# Side-chain preferences of a minibinder against a bacterial DM2 domain

An arginine projected from one helix of the target, a bacterial DM2 domain-containing protein, placing a positive charge beside a largely hydrophobic surface. A helical minibinder of 76 residues was modelled against this site. Every structure described here, and every gain, loss or absence of change, was computed rather than measured.

Target sequence: MNAAFMKALTPSAALAAVVGAAALPRTEVVSKLWAYIKKNGLQDAVNKRNINADAKLKEIFGKAQVTMFELAGLIGKHLK

Starting binder sequence: SAKEKADLFANLALLFIKMVKEDPNLEESLKDFRKALKIVGVDPKKVEKIAKEAKSPEDLKKGFYNLYEEFVKENQ

Backbone model:
């Protein structure tokens, strides 16, 4: 595998509250975030492509709901 | 920027793969998700093929890595 793709990336404090503070590859961060969303029932019941914020995700989203497109962008913003 | 576009692609494709693998009965939701992938410049059929053909987490990473590298080369 290409080392750049698997490079461990550091979550922001807000993202770390969900996925942990340890540096992780992008694939692991997305997996952990998605697992959190599913565990907490945060997919919107009507439009399952939308994610509703709980208290932790609101620190990442800055609002009550985001689309999957917005979520993808927010992950990039919070993962260095 | 090219980096921001590649990051958006990677995150969006990985989220799509999760939805396809874990929620296969969300066909209506996947339609709009496919549109989002096309907007970013990603062929949704390639991402779906990776998700459906992968037999392990390692298969997913390998398939996605190849698609990611292809995308980066095309969008330099």

In the starting model, the binder's first helix met target Arg26 through Asp7 and Asn11, target Val30 through Leu14 and Leu15, and target Trp34 through Lys18, Met19 and Glu22. The second and fourth helices supplied flanking contacts. Each variant introduced substitutions into the working design, meaning the best binder found up to that point.

## 1. L15W, K18L and E22N

The combination of L15W, K18L and E22N was predicted to bind much more weakly than the starting design. Binder Leu15 had nestled among target Val30, Met68, Leu71 and Ala72, while Lys18 and Glu22 had hydrogen-bonded to target Ser31 and Trp34, respectively. The variant could not be placed reliably. Crowding by tryptophan and loss of the polar bonds were both plausible causes.

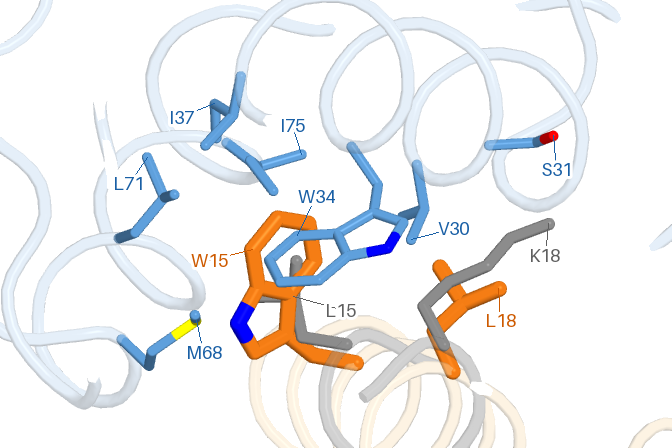
L15W and K18L near target Val30, Ser31, Trp34 and Met68, with old side chains in gray, new ones in orange and target residues in blue. Only one of the repeated predictions is pictured each time, with dashes for its possible hydrogen bonds; a bond that most other predictions lack is treated as absent in the text.

## 2. D7Y

D7Y was predicted to be harmful. Binder Asp7 had formed a salt bridge with target Arg26, which a neutral tyrosine could not reproduce. That loss probably mattered, although the new binding geometry remained uncertain.

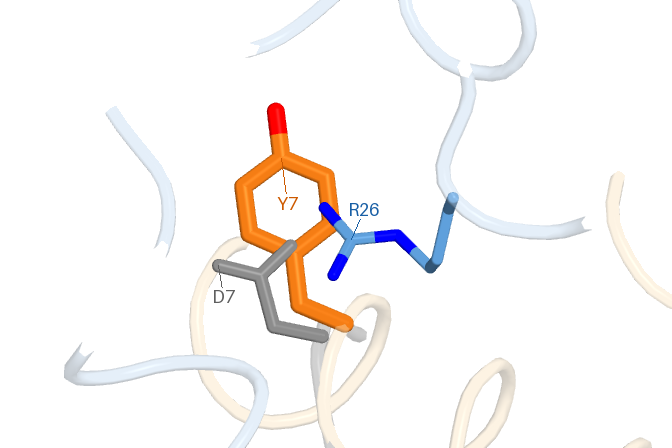
D7Y beside target Arg26.

## 3. A10Q, K61W and K62S

With A10Q, K61W and K62S, weaker binding was predicted. Binder Gln10 kept alanine's contact with target Arg26, added a hydrogen bond to it and reached target Phe5. In the fourth helix, Trp61 also met Phe5, whereas lysine had only grazed target Met6; binder position 62 remained without a lasting partner. However, binder Tyr68 left Phe5 and Glu69 lost its hydrogen bond to target Asn2, so the new contacts may have displaced more useful ones.

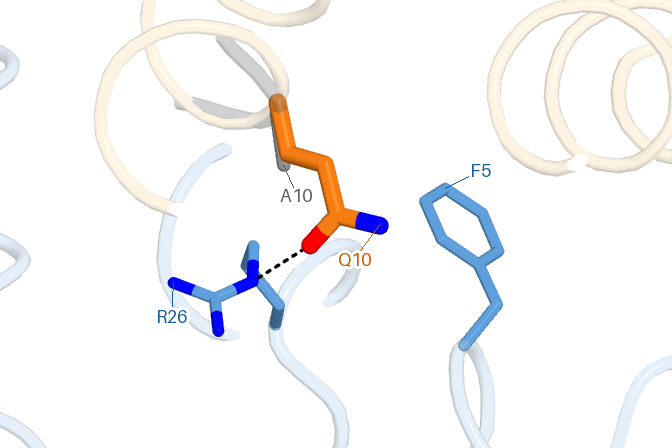
A10Q with target Phe5 and Arg26.

## 4. D7H, F33I and V40M

Together, D7H, F33I and V40M were predicted to be harmful. Binder His7 lay against target Arg26 without the former salt bridge. In the second helix, Ile33 preserved the contact with target Met68, but Met40 lost valine's contact with target Phe69. Elsewhere, binder Ser29 reached target Arg49, and binder Glu69 no longer bonded to target Asn2. As with D7Y, the missing charge pair may have contributed.

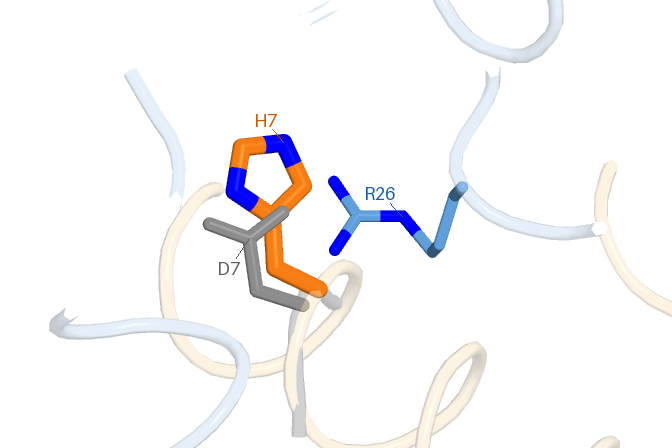
D7H next to target Arg26.

## 5. A10T, K18M and E22R

The variant carrying A10T, K18M and E22R was predicted to bind far more weakly. The original first-helix residues had touched target Arg26, Ser31 and Trp34, hydrogen-bonding to the latter two. No dependable arrangement emerged for their replacements. Arginine at binder position 22 might have been repelled by target Lys38, but its effect was not isolated.

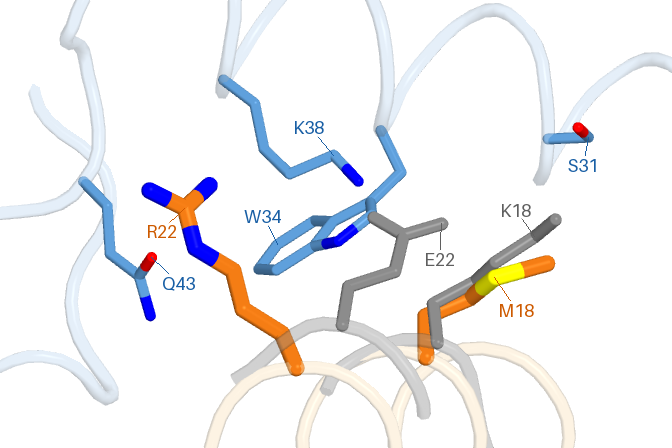
K18M and E22R with target Ser31, Trp34, Lys38 and Gln43.

## 6. N11E

On its own, N11E was predicted to be very harmful. Binder Asn11 had hydrogen-bonded to target Arg26 and the backbone of Ala72 while resting against Ile75. The variant's position was unresolved, but chemistry suggested an explanation: an amide can both donate and accept hydrogen bonds, whereas the longer, charged glutamate can only accept them.

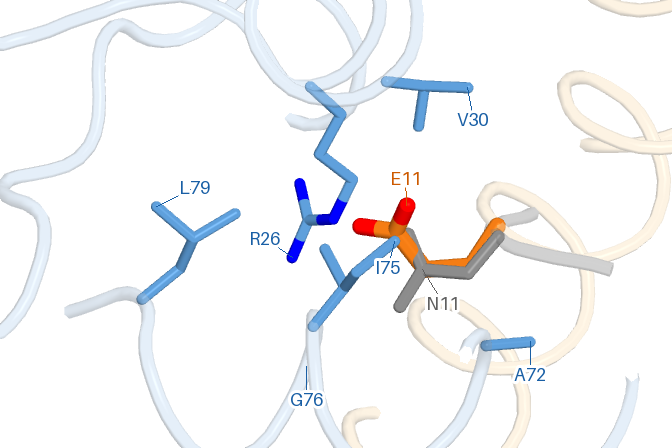
N11E among target Arg26, Ala72 and Ile75.

## 7. L14M, L15I and Y68E

Much weaker binding was predicted for L14M, L15I and Y68E. The binder's leucines had flanked target Val30, and its Tyr68 had leaned on target Phe5 from the fourth helix. No trustworthy complex resulted. Reshaping the leucines may have spoiled a close fit, and glutamate was probably a poor partner for an aromatic ring.

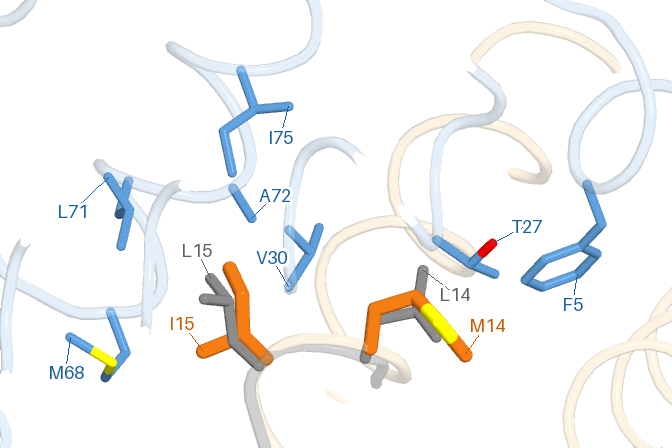
L15I and L14M with target Thr27, Val30, Met68 and Leu71.

## 8. L14Y

L14Y was predicted to weaken binding sharply. Binder Leu14 had fitted against target Arg26, Thr27 and Val30, whereas tyrosine's contacts could not be established. Its rigid, hydroxyl-bearing ring was probably too large for that space.

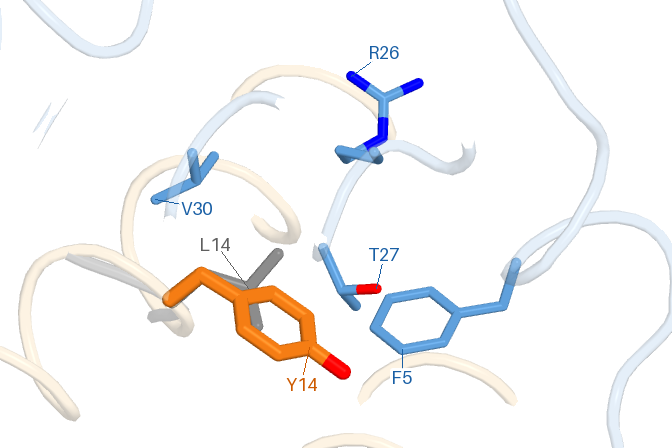
L14Y near target Phe5, Arg26, Thr27 and Val30.

## 9. L8K

L8K was predicted to be harmless, leaving binding about the same, and was not carried forward. Like leucine, binder Lys8 touched target Phe69 and Ala72, and it also reached Gly73; binder Ile39 gained a contact with Phe69. Lysine's hydrocarbon stem apparently stood in for leucine at this first-helix position.

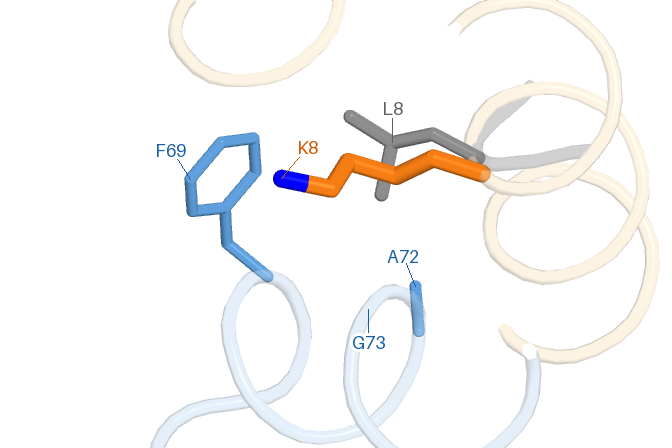
L8K with target Phe69, Ala72 and Gly73.

## 10. L12G, L14V and S29M

Combining L12G, L14V and S29M was predicted to be strongly harmful. Binder Leu12 had covered target Phe69 and Ala72, Leu14 had adjoined target Val30, and second-helix Ser29 had only brushed target Arg49. The variant found no convincing placement. Glycine and valine offer less hydrophobic surface and favor helices less than leucine, and either property could have contributed.

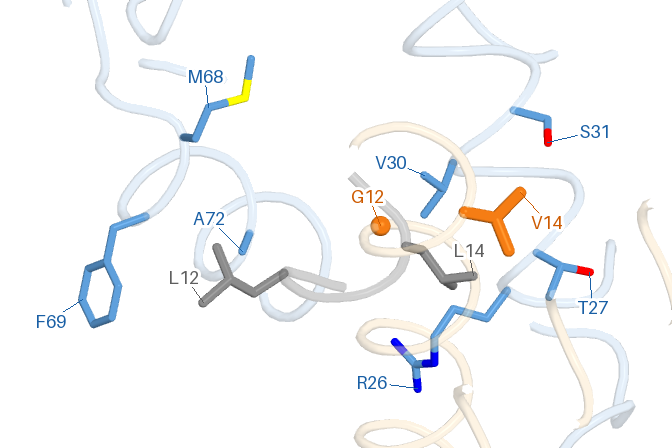
L14V and L12G, overlaid on the earlier design's pose, with target Arg26, Val30, Phe69 and Ala72.

## 11. L12I, L14D and Y65L

A binder with L12I, L14D and Y65L was predicted to bind much more weakly. Its original leucines had met target Phe69 and Val30, respectively, and Tyr65 had touched target Asn2 and Phe5. The new contacts were indeterminate. Burying a charged aspartate near Val30 would be costly, although the other substitutions may have shared the blame.

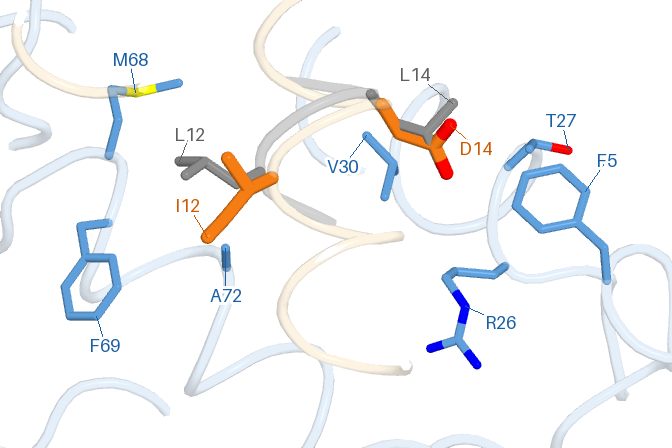
L14D and L12I near target Arg26, Val30, Phe69 and Ala72.

## 12. N11D, K18L and K61R

N11D, K18L and K61R brought a large predicted loss of binding. They replaced the binder side chains that bonded to target Arg26, Ala72 and Ser31, along with one that skimmed target Met6, and left the complex poorly defined. Aspartate matches asparagine in size but lacks its donor group, consistent with the explanation offered for N11E.

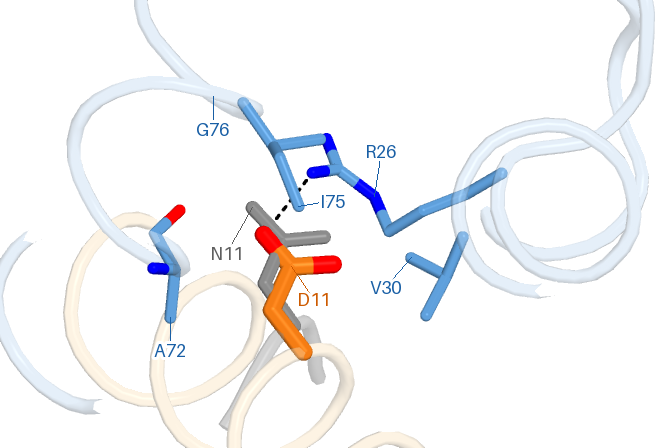
N11D with target Arg26, Val30, Ala72 and Ile75.

## 13. D7L, N11D and K18R

The set D7L, N11D and K18R was predicted to be highly harmful, so the starting sequence remained the working design. No reliable model showed whether binder Arg18 could keep lysine's bond to target Ser31. Removing both the charge of binder Asp7 and the amide of Asn11 plausibly dismantled the polar network around target Arg26.

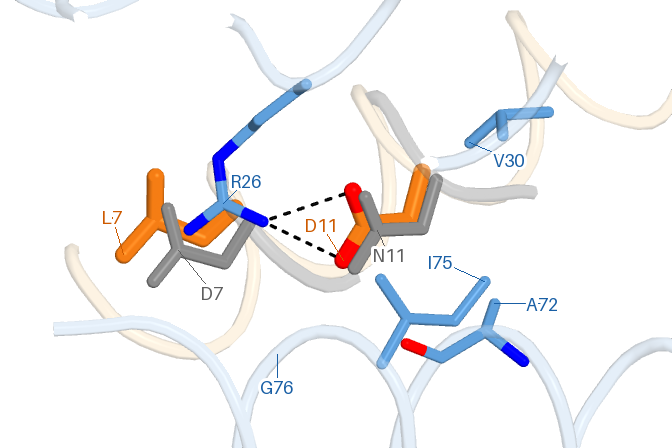
N11D and D7L beside target Arg26, Ala72 and Ile75.

## 14. K18S

The K18S variant was predicted to bind much more tightly and became the working design. Binder Ser18 stayed against target Trp34 but gave up lysine's packing and hydrogen bond with target Ser31, while binder Ile39 gained a contact with target Phe69. These changes did not readily explain the gain, since the same Ile39 contact had accompanied the neutral L8K.

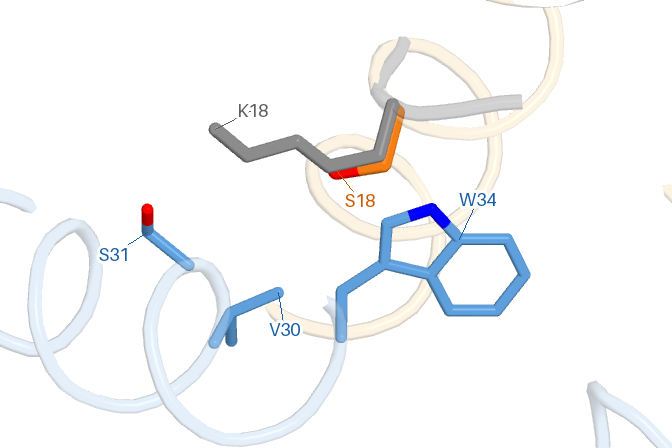
K18S with target Val30, Ser31 and Trp34.

## 15. L30K

Added to the Ser18 working design, L30K was predicted to be very harmful and was discarded. Neither residue at this second-helix position engaged the target consistently, so the contacts offered no explanation. An effect on the binder's own packing was possible.

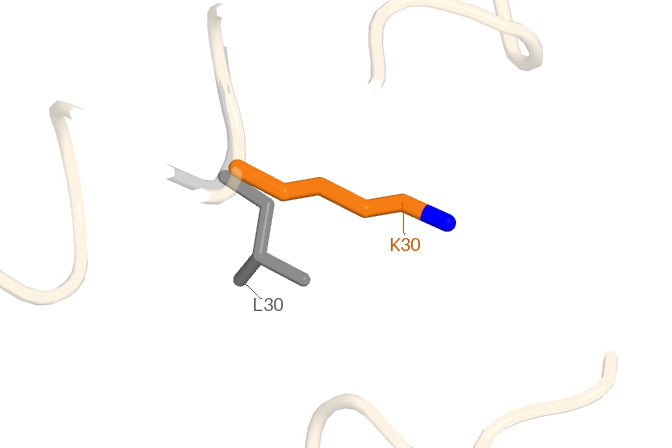
L30K, with no target residue near enough to be drawn.

## 16. K61I

Far weaker binding was predicted for K61I, which was also dropped. In this background, neither lysine nor isoleucine made lasting contact with the target from the fourth helix, leaving the loss unexplained.

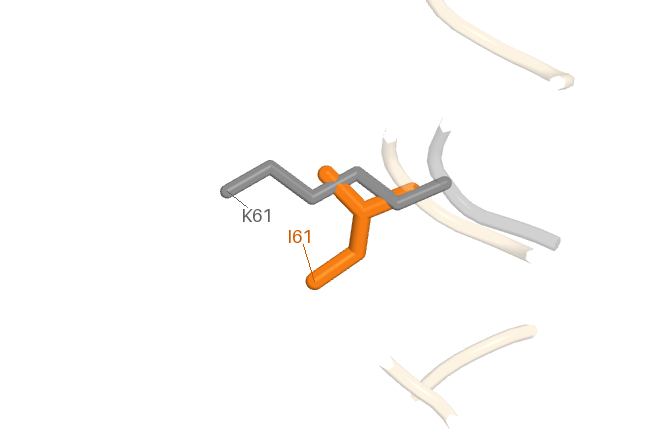
K61I, with no target residue within drawing distance.

## 17. S18K, E28S and L30K

With S18K, E28S and L30K, the binder was predicted to bind much more tightly than the Ser18 working design, and all three were retained. Restored Lys18 again bonded to target Ser31 and lay against Trp34. Binder Ser28 only grazed target Arg49, where glutamate had rested, and Lys30 had no regular target partner. Binder Asp23 gained a salt bridge to Arg49, Met19 reached target Lys48, and Lys35 met target Phe69. Meanwhile, binder Leu8, Leu15 and Tyr68 lost contact with target Phe69, Ile75 and Ala4, respectively.

Shortening residue 28 may have freed Arg49 to pair with Asp23, but E28S was never tested alone. Lysine had previously fared much worse than serine at position 18 and leucine at position 30, suggesting that context mattered.

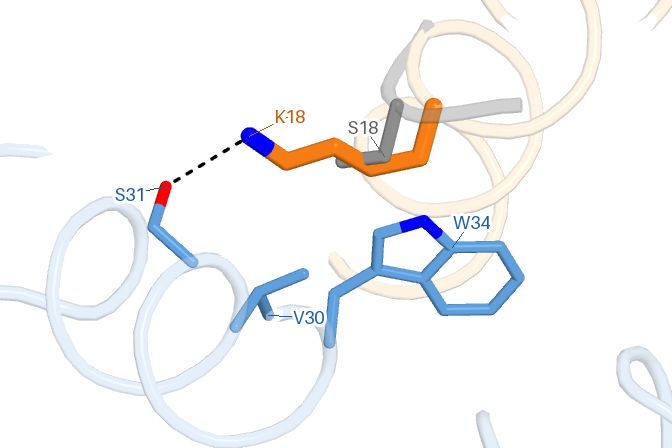
S18K with target Val30, Ser31 and Trp34.

## The resulting design and the preferences of the site

Variant 17 was the best overall, with a confidently modelled interface and much tighter predicted binding than the start. Because position 18 had reverted, it differed from the starting binder only by E28S and L30K.

Final binder sequence: SAKEKADLFANLALLFIKMVKEDPNLESSKKDFRKALKIVGVDPKKVEKIAKEAKSPEDLKKGFYNLYEEFVKENQ

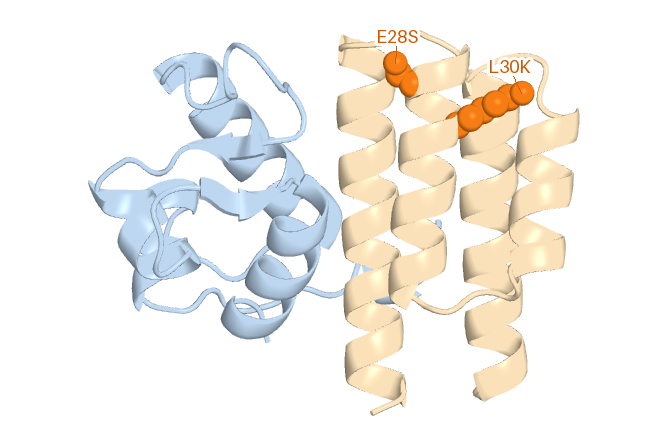
The whole final complex, with the target in pale blue, the binder in pale orange and side chains that differ from the start as orange spheres.

The predictions favored an interface carried by the binder's first helix: a negative charge at position 7 for target Arg26, an asparagine at 11 linking Arg26 to the target's Ala72 backbone, and leucines at 12, 14 and 15 for the hydrophobic surface around target Val30, Phe69 and Ala72. Single substitutions supported the choices at 7, 11 and 14, whereas 12 and 15 were changed only in combinations. Position 8 tolerated lysine, and either serine or lysine served at 18, depending on the background.

In the best model, acidic binder residues also paired with basic ones on the target, Glu22 with Lys38 and both Asp23 and Asp32 with Arg49, while the second helix covered target Phe69. The predictions argued against removing the charge at 7, placing an acid at 11, or introducing a bulky ring at 14. They also cautioned against assuming that positions with little target contact, such as 30 and 61, could be changed freely.